Tuning a nanobody against a DUF1311 domain protein

The target is a DUF1311 domain-containing protein from Alphaproteobacteria, possibly one domain of it: MLLPRVLAAGAPVWNCADPQVQQEIHRADKALNAQWKLASEEMKRRDERDGKPMDGRSGHMATPLAAQRAWLKLRDAHCQLDGYLFRAGSMEPLIVATCRTSLTEARTKQLQDLIEQQ

The starting binder is a nanobody of 122 residues: QVQLQESGGGSVQAGGSLTLSCAASGYISSRSITGWFRQAPGKENEGVAAIDNGGGATTYADSVKGRFTISRDNAKDTVYLRMNSLKPEDTAIYYCASRQYSSELGSARTYWGQGTQVTVSS

A model of the two together, with the target as the first chain:
Amino acid sequence: MLLPRVLAAGAPVWNCADPQVQQEIHRADKALNAQWKLASEEMKRRDERDGKPMDGRSGHMATPLAAQRAWLKLRDAHCQLDGYLFRAGSMEPLIVATCRTSLTEARTKQLQDLIEQQ
Amino acid sequence: QVQLQESGGGSVQAGGSLTLSCAASGYISSRSITGWFRQAPGKENEGVAAIDNGGGATTYADSVKGRFTISRDNAKDTVYLRMNSLKPEDTAIYYCASRQYSSELGSARTYWGQGTQVTVSS
């Protein structure tokens, strides 16, 4: 199954062509996609184990997926804003890329913590 | 809280060289961009060069490419700007700045040094 981030093809890196920056972005995206797979598999296992919630909610998988899709949009928009607010000509692409990598690494940790908390 | 201390500014003749240092102290995040801005009298701030603390990616303003080199010593938390072939147009106050990223949206902070004067005489 292709995760939402993988479906976005690793988001374009046209903001900075530096190979090291591109490598860091790809490394962070790959780690996020791997952790998302673990989290989504765990939420599917909980849905299979627990059945549909008695309160009519969509179960363990629906909310984390919606959150992940919203987070991807927020990451990209926020980092474009970050680059714009601190733009100094040639620095903007590096700022956008670094912001994106940092937030992606943080999200990977958040997803890890999510499935480790009962 | 990050504190930045610049050093290495001064006066030199056109064609000369200077190296600026920016030493960071306090908490330094795992992802940051540190760089140099300059402001000449009557002009807006110009980003000169920047380096990330991850892969060491660098960027330079077109006006300094080939003459200036930015580098980082992670053990000393210090960023250097080696300025060669200096021109009178490089005369400015040079500011070190560091943007520190955190796990929370909107919590990235930019810290600025006090600035150091570079004067290039004809």
């Amino acid at each position: 199954m292709l995760l939402p981030r993988v479906l976005a093809a690793g988001a374009p890196v046209w903001n900075c062509a530096d190979p090291q920056v591109q490598q860091e972005i790809h490394r962070a995206d790959k780690a996020l996609n791997a952790q998302w797979k673990l989290a989504s598999e765990e939420m599917k296992r909980r849905d299979e184990r627990d059945g549909k919630p008695m309160d009519g909610r969509s179960g363990h998988m629906a909310t984390p997926l919606a959150a992940q899709r919203a987070w991807l949009k927020l990451r990209d928009a926020h980092c474009q804003l970050d680059g714009y607010l601190f733009r100094a000509g040639s620095m903007e692409p590096l700022i956008v890329a670094t912001c994106r990598t940092s937030l992606t690494e943080a999200r990977t940790k958040q997803l890890q913590d999510l499935i480790e908390q009962q | 809280q990050v504190q930045l201390q610049e050093s290495g500014g001064g006066s030199v003749q056109a064609g000369g060289s200077l190296t600026l240092s920016c030493a960071a102290s306090g908490y330094i995040s795992s992802r940051s961009i540190t760089g140099w801005f300059r402001q000449a009298p009557g002009k807006e701030n110009e980003g000169v060069a920047a380096i990330d603390n991850g892969g060491g990616a660098t960027t330079y303003a077109d006006s300094v490419k080939g003459r200036f080199t930015i580098s980082r010593d992670n053990a000393k938390d210090t960023v250097y700007l080696r300025m060669n072939s200096l021109k009178p147009e490089d005369t400015a106050i040079y500011y070190c700045a560091s943007r520190q990223y955190s796990s929370e949206l909107g919590s990235a902070r930019t810290y600025w040094g006090q600035g150091t004067q570079v004067t290039v005489s004809s």

The site is mostly helical. On the target, M91, L94, I95 and T98 form a largely nonpolar patch, with the acids E24, D82 and E105 and a loop carrying F86, A88 and S90 around it. All three CDRs and part of the nanobody's framework make contact. Numbering is sequential along each chain, not an antibody scheme.

Structures and outcomes alike are computed, not measured: each change in binding reflects how a structure prediction model rates the interface. Every variant is built on, and compared with, the best design so far, called the current lead.

The first mutation, L105→T, replaces a CDR3 leucine that rests against target L74, H78 and L103. The variant ranks higher and becomes the current lead. The threonine only grazes target A106, but binder I33 now reaches target M91, and hydrogen bonds appear from binder A49 and S103 to target S90 and E105, respectively. The smaller side chain may let the nanobody settle differently.

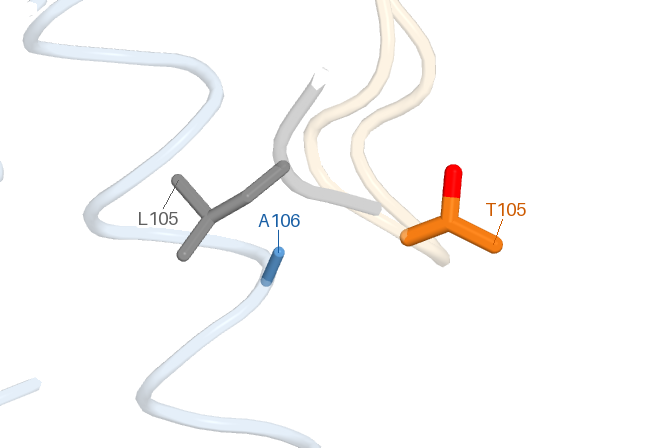
L105→T near target A106, with the old binder laid onto the new pose; the old side chain is gray, the new one orange and target residues blue. The close-ups each come from a single predicted structure, whose polar contacts are dashed; only those that persist from model to model count as bonds in the text.

D52→V/A57→H changes CDR2, where D52 brushes target V21 and L94 and A57 lies against target D18. Predicted affinity is much lower. V52 presses on L94 and H57 stays on D18, while the binder loses contacts with target M91 and S90. Added bulk may shift the binder, though either mutation could be responsible.

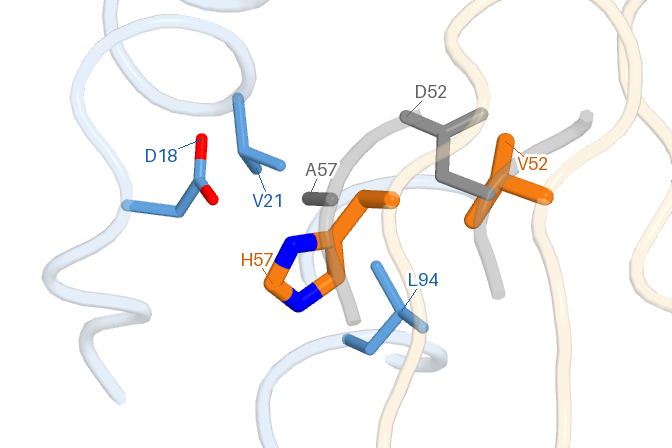
D52→V/A57→H with target D18, V21 and L94.

G54→S alters a CDR2 glycine with no consistent target contact. The ranking is essentially unchanged, and the lead stays. The serine finds no steady partner either, which probably explains the indifference.

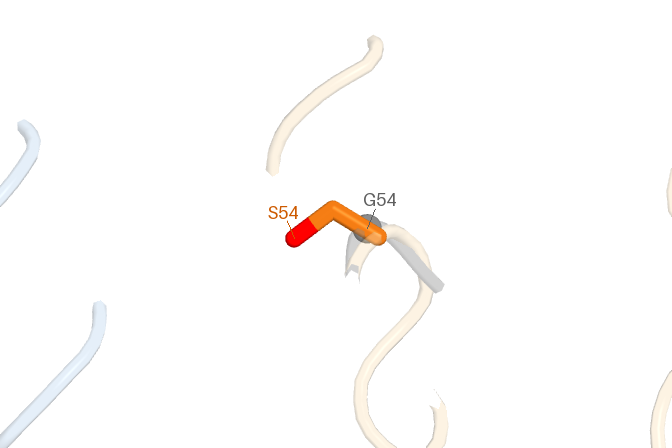
G54→S, with no target residue close enough to draw.

In D52→N/G106→R, the aspartate again starts at the edge of target V21 and L94, and the CDR3 glycine skims target S102, L103 and A106. The calculation strongly disfavors the pair. N52 makes only light contacts, while R106 lies against target A106 and Q110. Binder S103 loses its hydrogen bonds to target E105 and the A106 backbone. The arginine may displace CDR3, but its effect cannot be separated from the asparagine's.

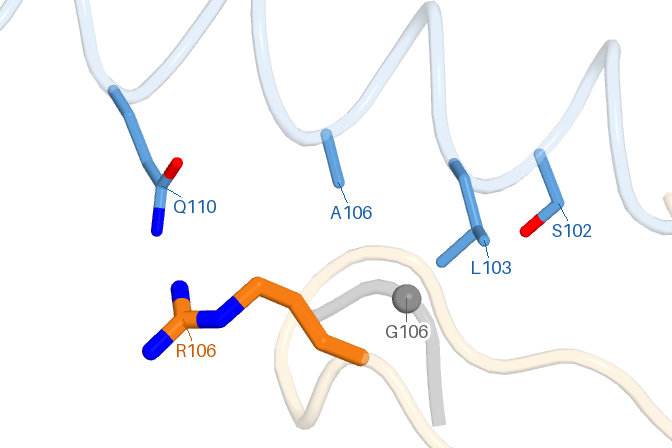
G106→R with target S102, L103, A106 and Q110.

T110→L swaps a CDR3 threonine that sits against target F86. This variant ranks lower. Leucine touches the same ring, so the contacts do not explain the drop.

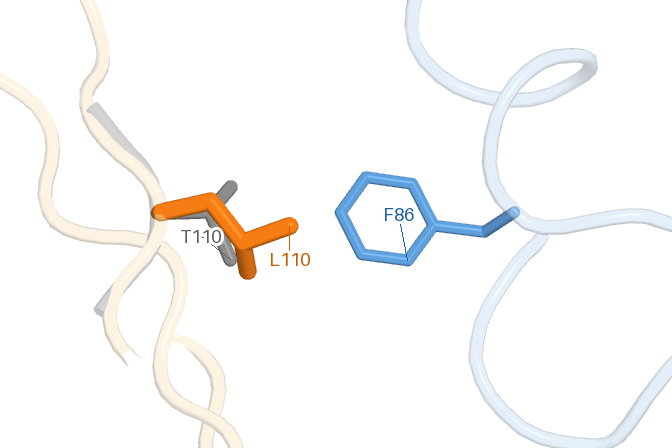
T110→L beside target F86.

G54→S/G55→V replaces the contact-free G54 and its neighbor, which just reaches target Q20. Predicted affinity is higher, and both mutations enter the lead. S54 brushes target E24, and V55 nestles against Q20 and E24. Since G54→S alone made no difference, the valine is the likely source of the gain, supplying a packing surface that glycine lacks.

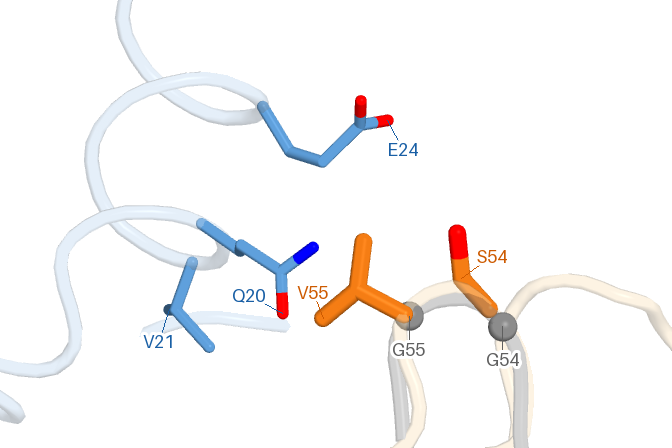
G54→S/G55→V with target Q20, V21 and E24.

Next is D52→T/E104→Y. D52 lightly touches target L94 and T98, and E104 in CDR3 forms a salt bridge with target K109. The variant ranks about level with the lead and is set aside. T52 packs against L94, Y104 lies along K109, and binder S54 gains a hydrogen bond to target E24. Either the salt bridge matters little or the new contacts offset its loss.

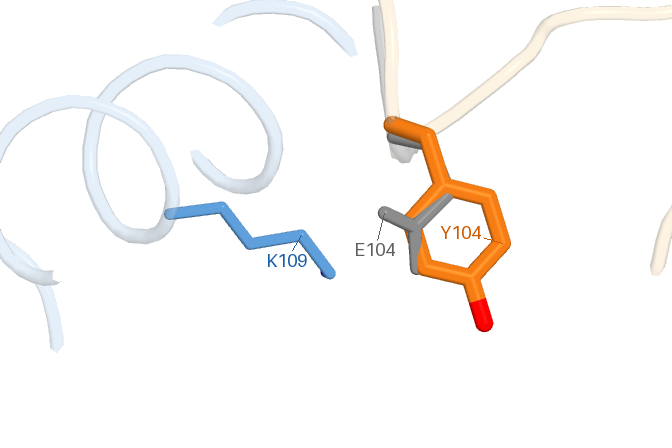
E104→Y beside target K109.

I33→V/S102→N changes a CDR1 isoleucine seated on target M91, L94, I95 and T98, and a CDR3 serine whose backbone hydrogen-bonds to the target's own S102. The calculation favors this pair, which joins the lead. V33 keeps the same nonpolar partners, while N102 only grazes target S102. Binder S103 now hydrogen-bonds to that serine, and binder V55 reaches target V21. A subtle reseating may be the cause, but neither mutation can be credited alone.

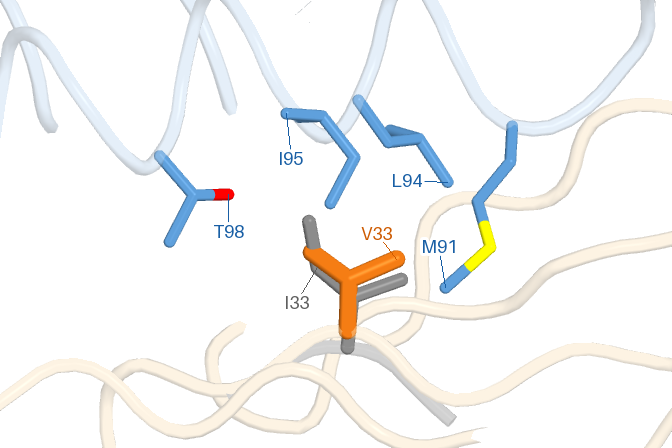
I33→V among target M91, L94, I95 and T98.

E104→D shortens a glutamate that, in the current lead, only skims target A106 and K109. Predicted affinity holds steady, and the mutation is not kept. D104 forms a salt bridge with K109, suggesting that this pairing adds little, as is common for exposed charges.

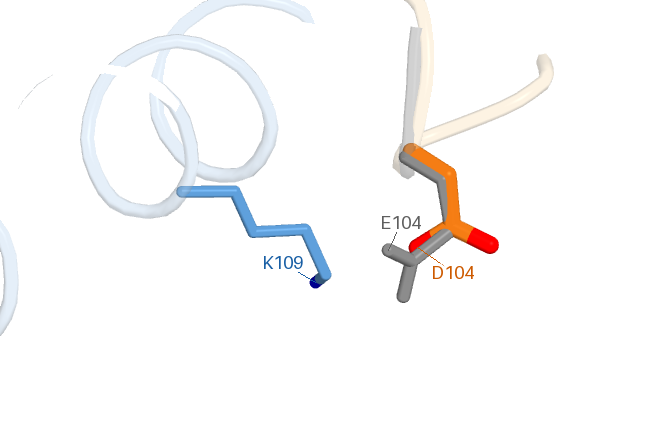
E104→D beside target K109.

D52→T/E104→D combines changes at two lightly engaged positions, D52 near target L94 and E104 near target A106 and K109. The calculation shows no real preference, so the lead stands. T52 packs on L94 and binder S54 bonds to target E24, but binder V55 loses target V21, and D104 forms no salt bridge this time. Threonine seems tolerated at 52 without being useful.

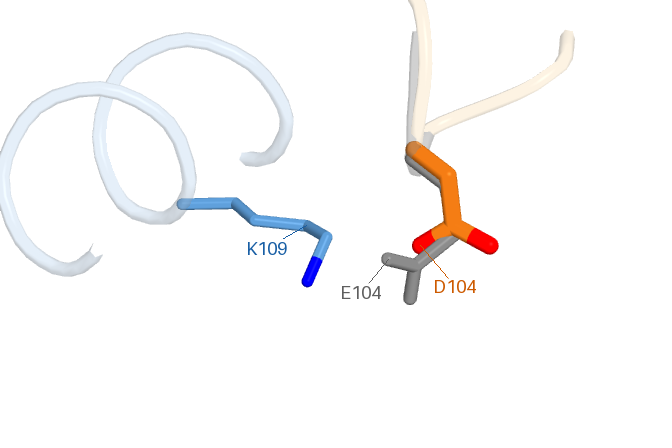
The E104→D mutation of this pair, with target K109.

E104→D/A108→S pairs the same glutamate with a CDR3 alanine that has no steady target contact. It ranks about the same and is not adopted. The bridge to target K109 returns, and S108 finds no partner. That the bridge comes and goes without moving the ranking again suggests it is dispensable.

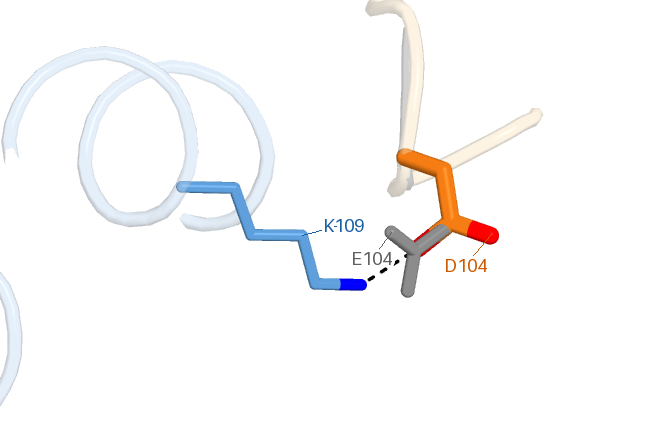
E104→D, here made alongside A108→S, with target K109.

S103→R/G106→Q replaces a serine that hydrogen-bonds to target S102, E105 and the A106 backbone, and the glycine close to target L103 and A106. Predicted affinity is lower. R103 rests on E105 and A106 without the serine's hydrogen bonds, and Q106 touches A106 and bonds to target Q110. As with the earlier arginine at 106, the drop coincides with losing the bonds at 103, though neither mutation is isolated.

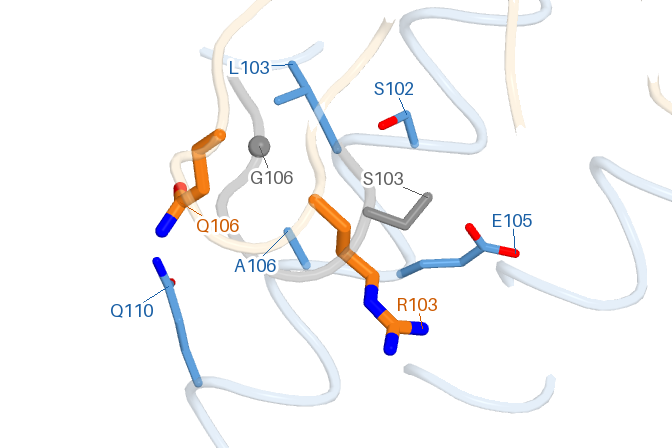
S103→R/G106→Q with target S102, L103, E105, A106 and Q110.

A57→H/R99→A alters the alanine on target D18 and a CDR3 arginine that makes a salt bridge with target D82 while lying against F86 and I95. The pair is disfavored. H57 gains a hydrogen bond to D18 and reaches target V21 and L94, but A99 retains only slight contact with I95. Losing the arginine is a plausible cause, although H57 also appeared in an earlier lower-ranked pair.

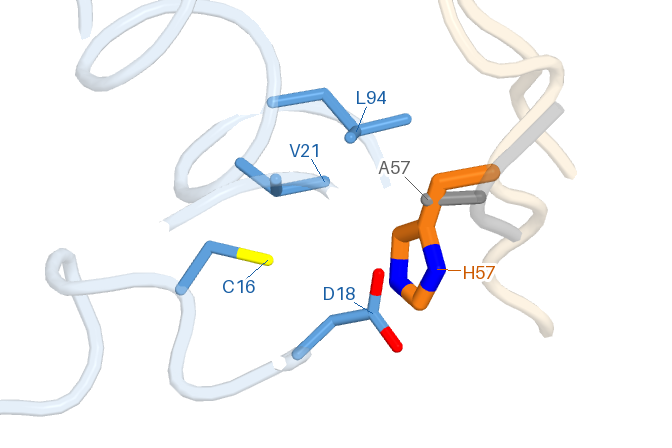
A57→H with target C16, D18, V21 and L94.

T34→W enlarges a CDR1 residue that scarcely meets target M91. The ranking hardly moves, and the lead keeps threonine. Tryptophan is just as marginal against M91, so its bulk probably points away from the interface.

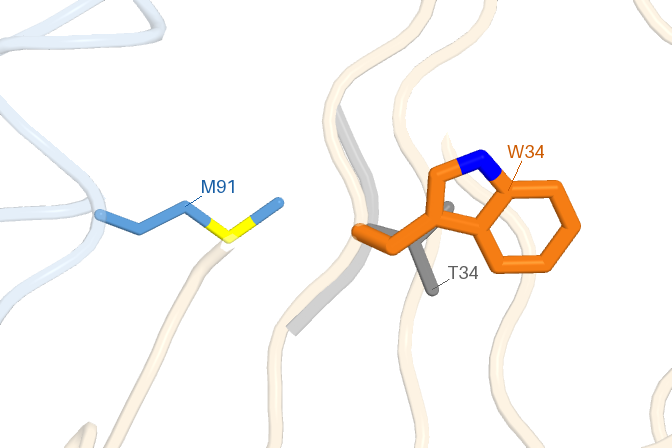
T34→W near target M91.

D52→F acts alone on the aspartate at the edge of target L94. The variant ranks lower. The ring contacts target V21, L94 and T98, while binder V55 loses V21. Since threonine is tolerated here, the likely problem is a large ring crowding CDR2 rather than the missing charge.

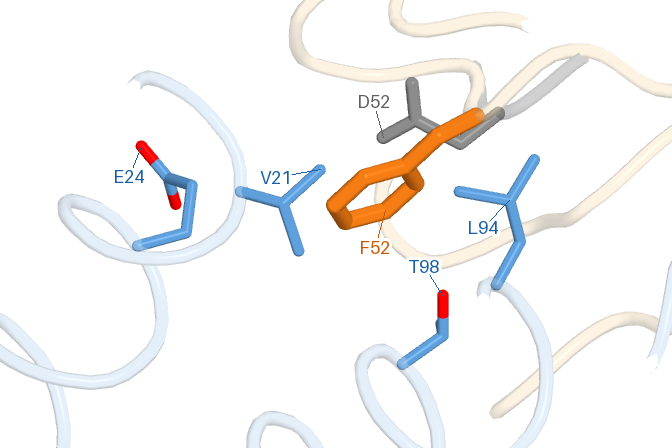
D52→F with target V21, E24, L94 and T98.

Y101→F removes the hydroxyl from a CDR3 tyrosine that hydrogen-bonds to target D82 and lies on T98, C99 and S102. Predicted affinity is about the same, and tyrosine stays. Phenylalanine keeps that packing and adds target I95, suggesting that the ring matters more than the hydrogen bond.

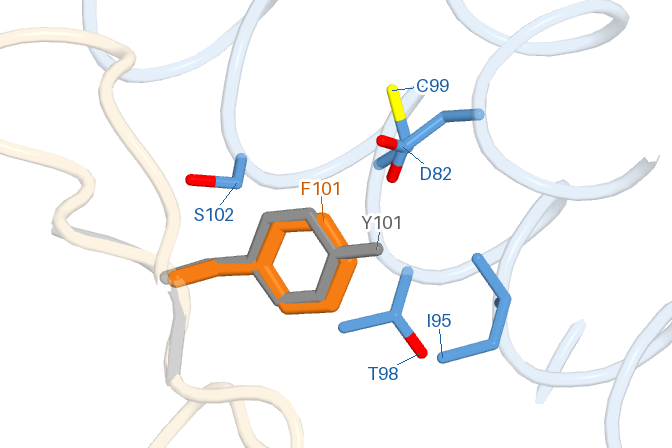
Y101→F with target D82, I95, T98, C99 and S102.

I51→V/S54→F changes CDR2 residues in faint contact with target L94 and E24, respectively. The calculation is indifferent, leaving the lead as it is. V51 remains peripheral, and F54 leans on E24 while binder V55 loses target V21. Position 54 appears to have room for a ring but little to gain from one.

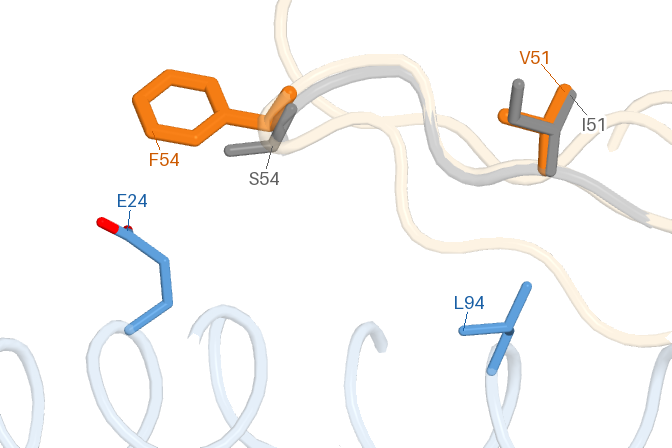
I51→V/S54→F with target E24 and L94.

V55→A/R99→E trims the valine on target Q20, V21 and E24 and reverses the charge of the arginine paired with target D82. Predicted affinity is lower. A55 loses E24, and E99, though still touching target F86 and I95, puts a negative charge beside D82. Binder Y101 also loses its bond to D82. Repulsion and reduced packing could both contribute.

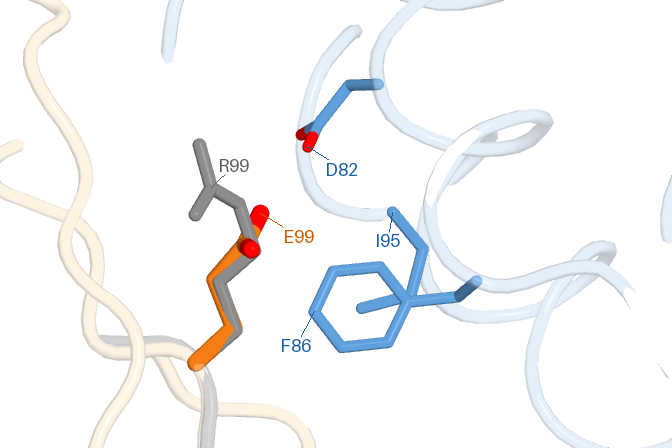
R99→E with target D82, F86 and I95.

The best design overall carries I33→V/G54→S/G55→V/S102→N/L105→T. It ranks far higher than the start, and its interface is predicted with confidence.

Its sequence is: QVQLQESGGGSVQAGGSLTLSCAASGYISSRSVTGWFRQAPGKENEGVAAIDNSVGATTYADSVKGRFTISRDNAKDTVYLRMNSLKPEDTAIYYCASRQYNSETGSARTYWGQGTQVTVSS

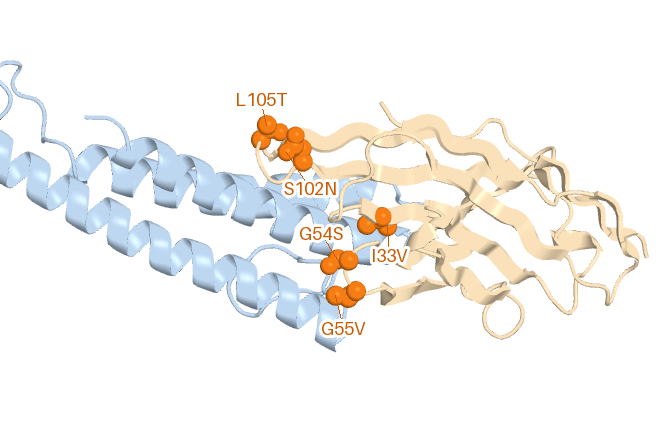
The final complex, with the target pale blue, the binder pale orange and side chains that differ from the start as orange spheres.

The predictions favor a binder that covers the target's M91, L94, I95 and T98 patch with nonpolar residues, here V33 assisted by F37 and A50, while binder G47, A49 and T59 hydrogen-bond to the target's A88 and S90 loop. They favor a compact nonpolar side chain at 55, against target Q20, V21 and E24, and threonine over leucine at both 105 and 110. The best design also meets the target's acids with arginines, R31 at E24 and E105 and R99 at D82, though R31 is never varied and R99 only in pairs. An aromatic ring at 101 and a small hydrogen-bonding residue at 103 appear to suit the helix around target S102.

The calculation disfavors a large ring at 52. On the weaker evidence of paired mutations, it also argues against valine or asparagine at 52, histidine at 57, long side chains at 103 and 106, and removing or reversing the charge at 99. The changes tried at 34, 51, 54, 104 and 108 show little sign of affecting predicted affinity.